Substitutions in a minibinder against an outer membrane beta-barrel protein

The starting design is an 80-residue helical minibinder that sits against the N-terminal helix and a nearby loop of its target, an outer membrane protein beta-barrel domain-containing protein. All structures and effects on binding described here come from prediction, not measurement.

Target sequence: MKQLVLLFSLCTVMAFQANAQRHGSASDYENAVGVRVNPWVIGATFQHFFTENHAFEALAFTNYNRRTNVNFTALYEYHFDLGDTPLRMYAGGGVHLGIYDRWDYDRDRYYKHGDGSYASPGIDGIIGLEYKFRKIPLVISGDLKPYVNFVGGTHHIGEEIGGASARFTF

Starting design: HFHFLDHIRQSPEFQEGDRNARQERREMIRDLEQDLPRLIEQLENPPDSEPLSPEERQEIRDDIADTLMSLFFLRLPLAQ

Co-folded model of the target and the binder:
Amino acid sequence: MKQLVLLFSLCTVMAFQANAQRHGSASDYENAVGVRVNPWVIGATFQHFFTENHAFEALAFTNYNRRTNVNFTALYEYHFDLGDTPLRMYAGGGVHLGIYDRWDYDRDRYYKHGDGSYASPGIDGIIGLEYKFRKIPLVISGDLKPYVNFVGGTHHIGEEIGGASARFTF
Amino acid sequence: HFHFLDHIRQSPEFQEGDRNARQERREMIRDLEQDLPRLIEQLENPPDSEPLSPEERQEIRDDIADTLMSLFFLRLPLAQ
Repeated sequence: MKQLVLLFSLCTVMAFQANAQRHGSASDYENAVGVRVNPWVIGATFQHFFTENHAFEALAFTNYNRRTNVNFTALYEYHFDLGDTPLRMYAGGGVHLGIYDRWDYDRDRYYKHGDGSYASPGIDGIIGLEYKFRKIPLVISGDLKPYVNFVGGTHHIGEEIGGASARFTF
Repeated sequence: HFHFLDHIRQSPEFQEGDRNARQERREMIRDLEQDLPRLIEQLENPPDSEPLSPEERQEIRDDIADTLMSLFFLRLPLAQ
């Protein structure tokens, strides 16, 4: 908890300093840094726009329990306006490396004898919906991120499948 | 382990940046609080010589909603 608050504080300071150097306008941005959460996980998210529509997203997230899973994800995303609404959608895919504790995914009572964690690369798809605030340097979003792990089976729990994000733009 | 982040948080450069970010947040809140009654007045009491079109009314409503949501997020304890 305390270390995640420190990470948020650092992201906030960097984002506001970057916007101050740009005169604080938030209507046009190339970068966003923030947090992504769901009921089981919390993490940092970073997006960089190569163009108005094409972006990269990096995620680093962990769950809340003592058997800590850690996931690092890289995504390519295409962002586009959603009709006449103030919303944008995005869709894309990418890859991840998860470091998992086998016991955290005991939905089907599968057990591996022996201690420790295992590493699993995998692939991800993402689809999301985002809103960029008009007057402040903030974007919020919600996403669904289905995934497949190549090692240790794919665990279909909400820990990694989606989330809500708040990012500061700059 | 986040010992590196703790060292950054204690540095004078980070602490000055943190003060500046908090000041900027408070100024944004103040500006939005001043904007909100202006937008409501524009929507409720347009001059008779300048009636609002349906598109103009919707734009003002969208600005009011955006302003209210912005204030909600700026006022969260995590942003303090």

The binder's first and second helices lie along the target helix, from L6 to F16. Its second and third helices meet the target loop running from F133 to P137, where acidic binder side chains pair with target R134 and K135. Each design below is made from, and compared with, the baseline, meaning the best design up to that point.

Design 1. Modeling suggests that, upon substitution of M to E at position 28, the binder loses much of its affinity for the target. In the baseline, this methionine on the second helix rests against target F16, I136 and P137, whereas the variant has no reliable placement. Burying a carboxylate among these nonpolar groups is probably costly. The substitution is dropped.

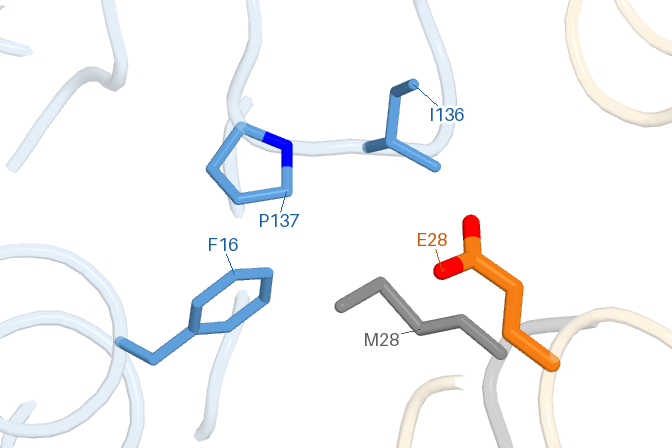
M to E at position 28, overlaid on the baseline pose by target F16, I136 and P137, with the old side chain gray, the new one orange and target residues blue. Only one of the repeated predictions is pictured each time, with dashes for its possible hydrogen bonds; a bond that most other predictions lack is treated as absent in the text.

Design 2. Binding under substitution of F to H at position 73 is predicted to be severely impaired. The phenylalanine projects from the third helix onto target F133, L138 and I140, and with histidine the model cannot settle on a complex. Histidine keeps a flat ring but is smaller and more polar, which likely suits this oily patch poorly. Phenylalanine stays.

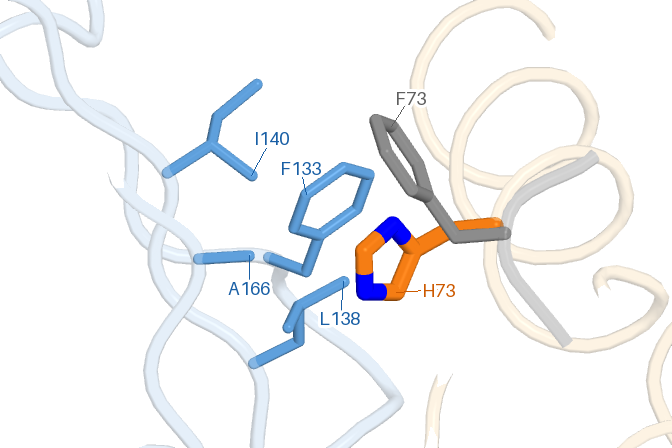
F to H at position 73, overlaid on the baseline pose by target F133, L138 and I140.

Design 3. The variant with R to V at position 9 and M to Y at position 69 is predicted to bind far less strongly than the baseline. Binder R9, on the first helix, lies against target L6, and binder M69, on the third, against target F133. No dependable pose remains. Valine may be too short, or tyrosine too bulky and rigid, but their effects cannot be separated. Neither is kept.

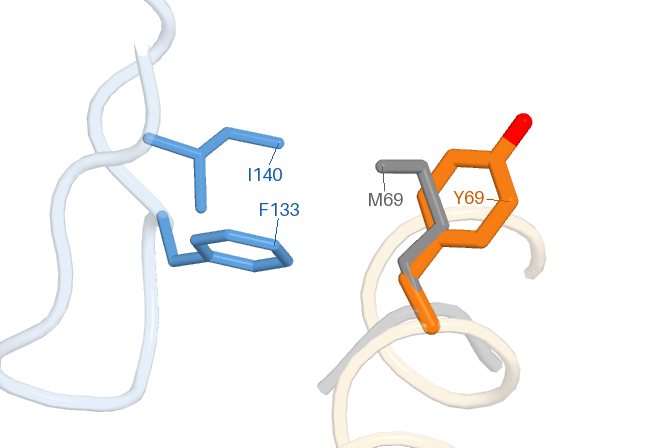
M to Y at position 69, overlaid on the baseline pose by target F133 and I140.

Design 4. The binder is altered by substitution of F to R at position 73, and its predicted grip is greatly loosened. A charged group replaces the ring that covered target F133, L138 and I140, and the binder's placement becomes uncertain. As with histidine, the likely cause is polarity in a hydrophobic site. The baseline stands.

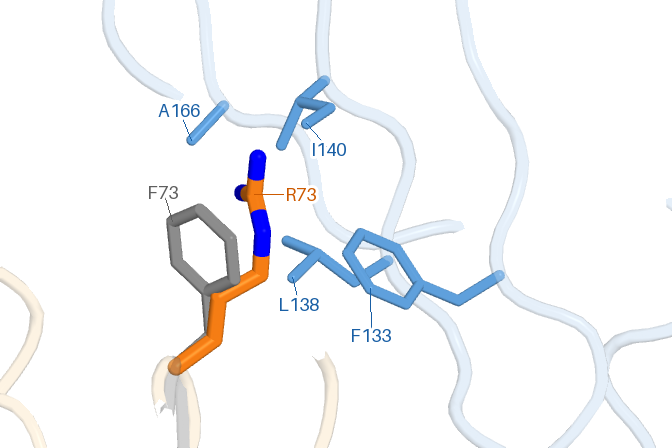
F to R at position 73, overlaid on the baseline pose by target F133, L138 and I140.

Design 5. Introduced into this binder, L to F at position 32 is a major setback for predicted binding. The leucine, on the second helix, leans on target K135, and the variant yields no trustworthy complex. Both side chains are hydrophobic, so the fit here may depend on leucine's particular size and shape. Leucine is retained.

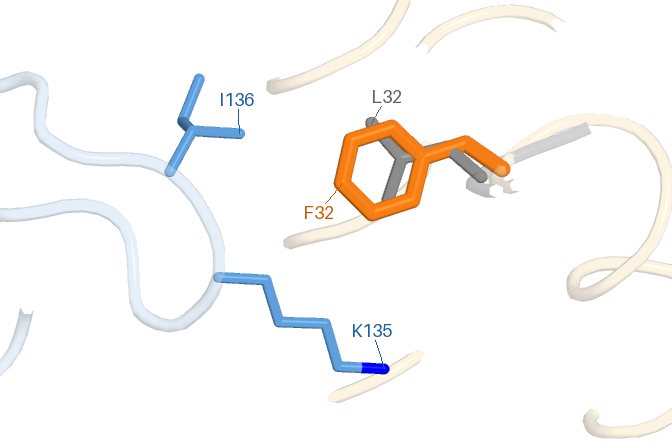
L to F at position 32, by target K135 and I136.

Design 6. Substitution of G to A at position 17 leaves predicted binding essentially unchanged. The glycine, on the second helix, only grazes target V13 and Q17, while alanine's methyl group rests against target Q17. So small a contact with a polar residue presumably adds little, and it is not carried forward.

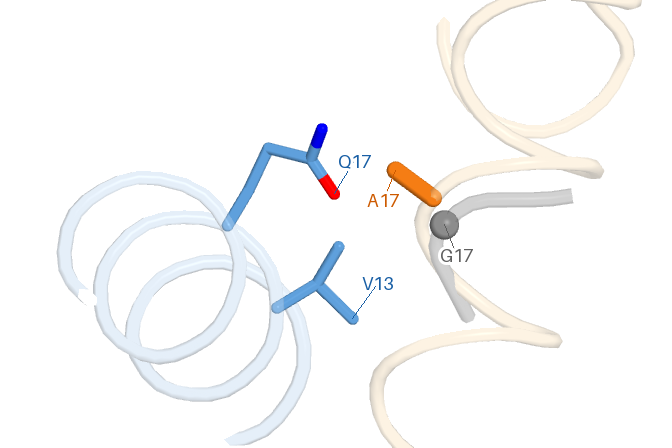
G to A at position 17, by target V13 and Q17.

Design 7. Modeling suggests that, with D to L at position 66 and M to W at position 69, the binder loses a great deal of affinity. Binder D66, on the third helix, hydrogen bonds to target Y131 and the backbone of target R134, which a leucine side chain cannot do. Tryptophan also adds bulk where methionine met target F133. Either could explain why no clear pose emerges, and both are dropped.

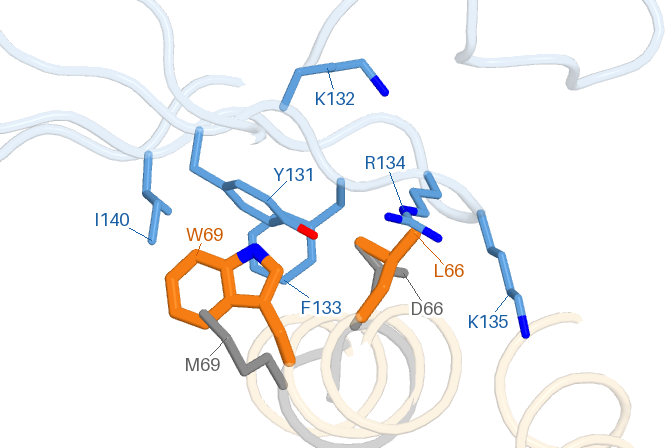
D to L at position 66 and M to W at position 69, overlaid on the baseline pose by target Y131, F133 and R134.

Design 8. Binding under substitution of S to D at position 70 is expected to be badly impaired. The small serine on the third helix sits against target I136, and the variant cannot be placed with confidence. Aspartate probably finds too little room and water there for its charge, even with target K135 nearby. Serine stays.

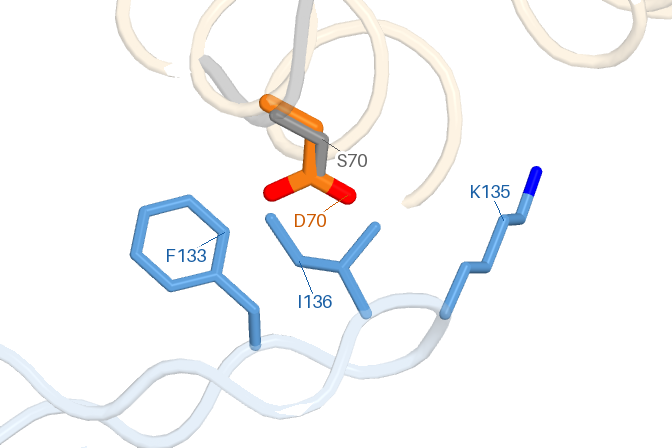
S to D at position 70, overlaid on the baseline pose by target F133, K135 and I136.

Design 9. The variant with G to L at position 17 is predicted to bind about as strongly as the baseline. Like alanine, leucine reaches target Q17, although binder E24 loses contact with target F16 and binder M28 with target I136. The position appears to accept extra bulk without rewarding it. Glycine is retained.

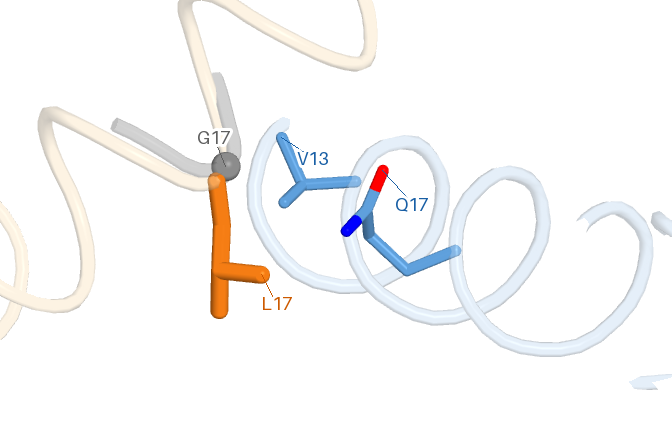
G to L at position 17, by target V13 and Q17.

Design 10. The binder is altered by H to Q at position 1 and R to M at position 25, and its predicted grip is tightened. Neither original residue touches the target consistently. At the binder's N-terminus, glutamine now hydrogen bonds to target T62 and lies against target R67, while on the second helix methionine offers a nonpolar surface to target F16. Elsewhere, binder P77 meets target F8 and binder Q80 meets target V5. The gain cannot be assigned to either substitution alone, and both enter the new baseline.

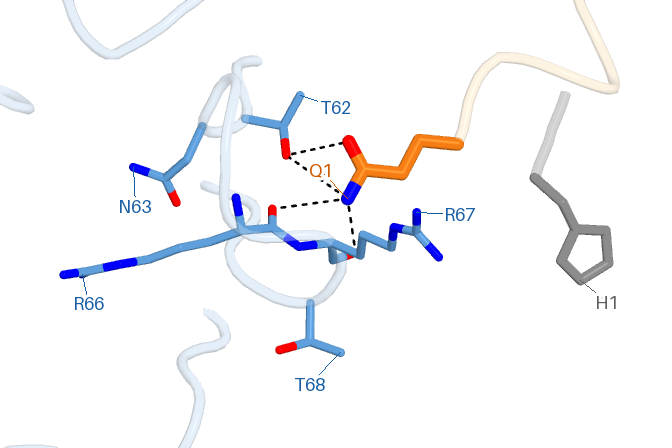
H to Q at position 1, with the earlier binder overlaid on the new pose, by target T62 and R67.

Design 11. Introduced together, L to K at position 32 and D to N at position 66 are a severe setback for predicted binding, leaving no reliable pose. Lysine puts a positive charge where leucine touched target K135. Asparagine can still form hydrogen bonds, but may replace aspartate poorly at target Y131 and the backbone of target R134. Either or both could be responsible, and neither is kept.

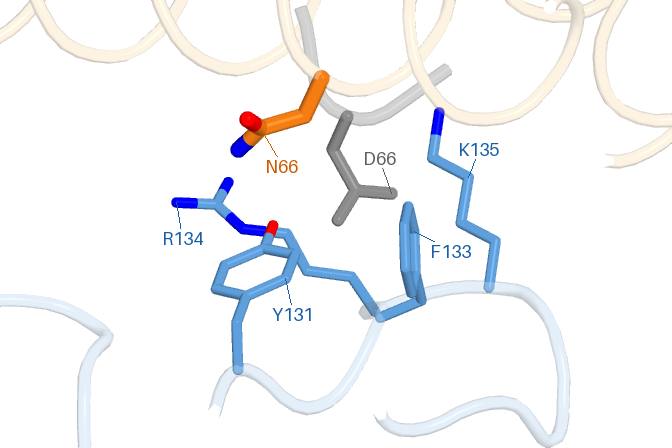
D to N at position 66, overlaid on the baseline pose by target Y131, R134 and K135.

Design 12. The combination of E to H at position 13 and F to L at position 73 weakens predicted binding. Binder position 13, on the second helix, loses only a marginal contact with target Q17. Leucine at 73 still touches target F133 but no longer reaches L138 or I140, and the binder's C-terminal contacts with target F8 and V5 disappear. Reduced coverage of the hydrophobic patch is a plausible cause, though the design does not isolate it. The baseline stands.

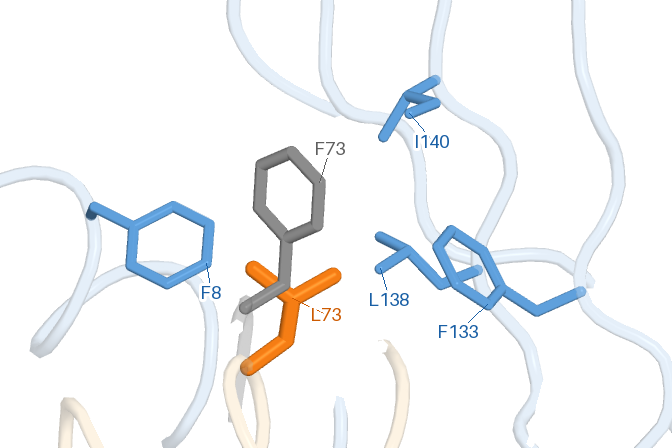
F to L at position 73, by target F133, L138 and I140.

Design 13. Modeling suggests that, upon substitution of D to N at position 62, the binder retains about the same affinity. This third-helix aspartate forms a salt bridge with target R134 in the starting design but only brushes it in the current baseline, as does asparagine. Its charge seems dispensable, perhaps because binder E59 and D63 can pair with the same arginine. The substitution is not adopted.

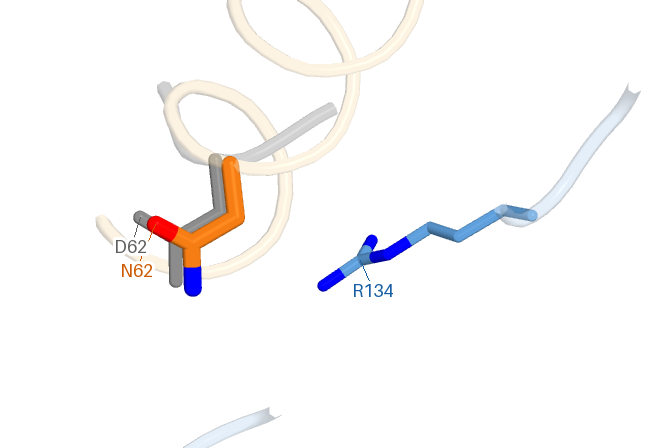
D to N at position 62, by target R134.

Design 14. Binding under substitution of L to K at position 5 is predicted to be impaired. The leucine, on the first helix, rests on target L6, whereas lysine makes no lasting contact. Binder M25 gains target T12 and binder D66 gains target F133, but binder M28 loses target I136. A charged side chain is probably a poor partner for this leucine-rich stretch of the target helix. Leucine stays.

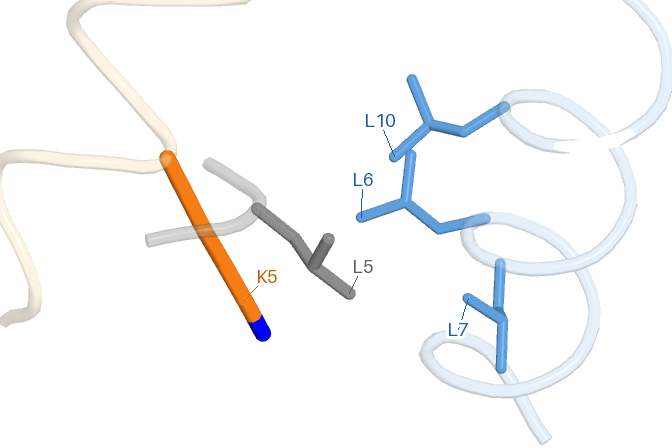
L to K at position 5, by target L6, L7 and L10.

Design 15. The variant with F to W at position 2 is expected to bind about as strongly as the baseline. In the binder's N-terminal loop, either ring lies against target Q3 and T62. The larger one finds no new partner, which may explain the neutral result. Phenylalanine is retained.

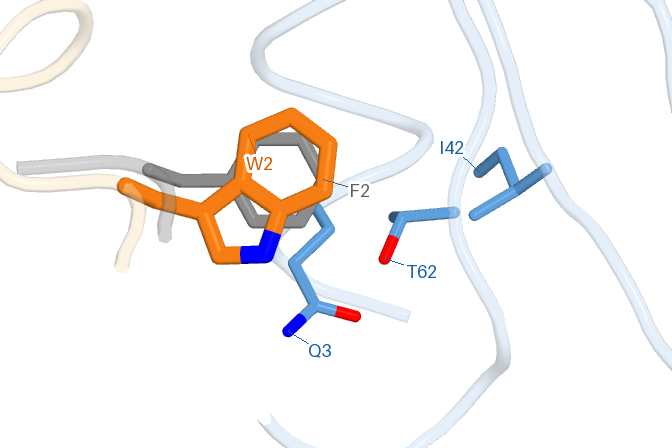
F to W at position 2, by target Q3, I42 and T62.

Design 16. The binder is altered by substitution of P to I at position 77, and its predicted grip is tightened. Near the end of the third helix, proline touches only target F8. Isoleucine keeps that contact and also reaches F168 on a target strand. Its branched hydrocarbon likely fits these aromatic rings better, and removing proline may also steady the helix. This design becomes the baseline.

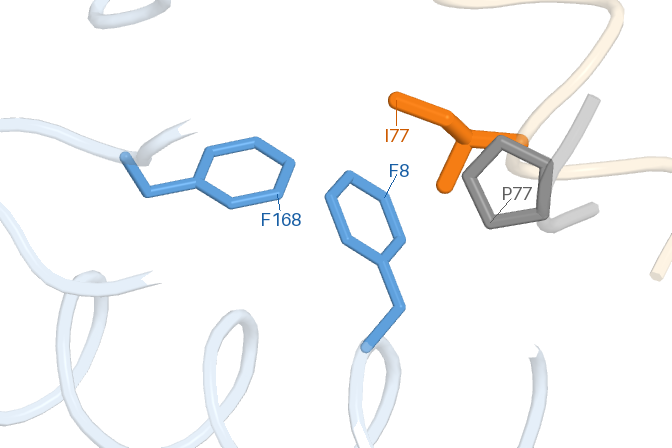
P to I at position 77, by target F8 and F168.

Design 17. Introduced into this binder, D to N at position 6 is a neutral change for predicted binding. Both side chains, on the first helix, make only glancing contact with target L6, so the charge apparently matters little. Aspartate stays.

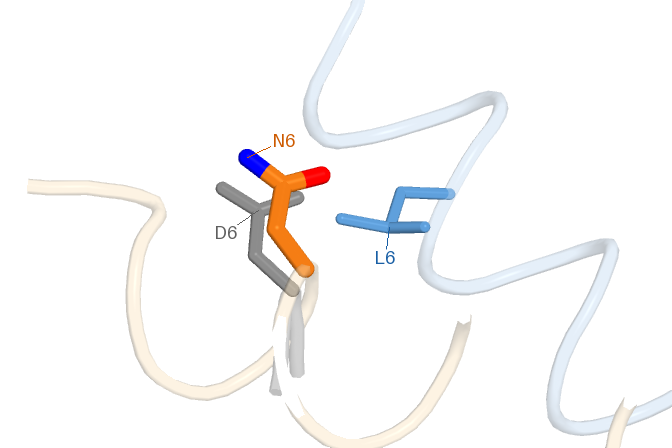
D to N at position 6, by target L6.

Design 18. Substitution of L to M at position 32 weakens predicted binding. Methionine still lies against target K135, and binder D63 gains a salt bridge to that lysine, but binder M28 loses target I136. The contacts do not fully explain the decline, though it fits the idea that leucine's shape matters here. The substitution is dropped.

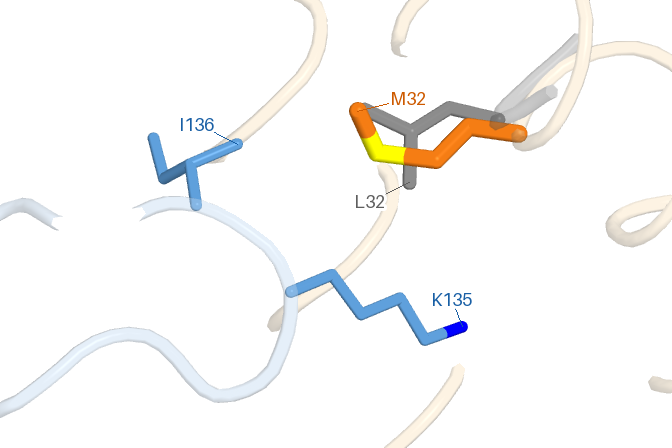
L to M at position 32, by target K135 and I136.

The best design overall is design 16, which carries H to Q at position 1, R to M at position 25 and P to I at position 77. It is predicted to bind far better than the starting design, with a confidently modeled interface.

Final design: QFHFLDHIRQSPEFQEGDRNARQEMREMIRDLEQDLPRLIEQLENPPDSEPLSPEERQEIRDDIADTLMSLFFLRLILAQ

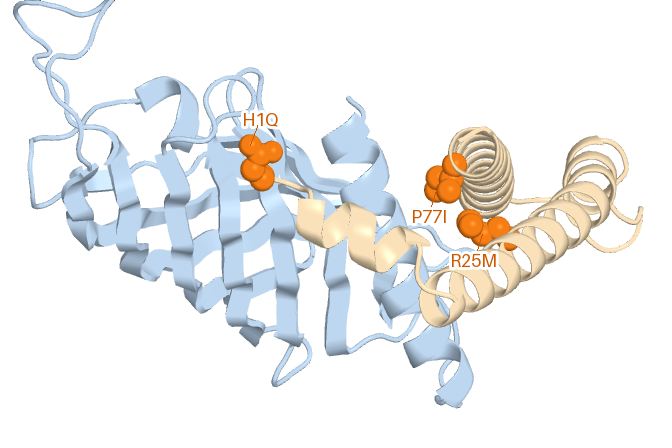
The whole final complex, with the target pale blue, the binder pale orange and side chains that differ from the start as orange spheres.

Against this target, the predictions favor broad nonpolar coverage of the N-terminal helix and the patch around F133. On the binder, that means leucine at position 5 for target L6 and L10, methionine at 28 for target F16, I136 and P137, phenylalanine at 73 for target F133 and L138, and isoleucine at 77 for target F8 and F168. They also favor leucine at 32 and a small, uncharged residue at 70. Methionine at 25 and glutamine at 1 are supported only as a pair, and of the two only methionine remains a clear contact in the final model.

The modeled interface meets the target's basic loop with polar binder residues: E59 and D63 pair with target R134, D35 and T67 engage target K135, and D66 hydrogen bonds to target Y131 and the loop backbone. Binder R9, D66 and M69 seem worth keeping, although none is varied alone. The substitutions tried at binder positions 2, 6, 17 and 62 make little predicted difference. The predictions argue against adding charge at 5, 28, 70 or 73, placing a polar ring at 73, or exchanging the leucine at 32 even for phenylalanine or methionine.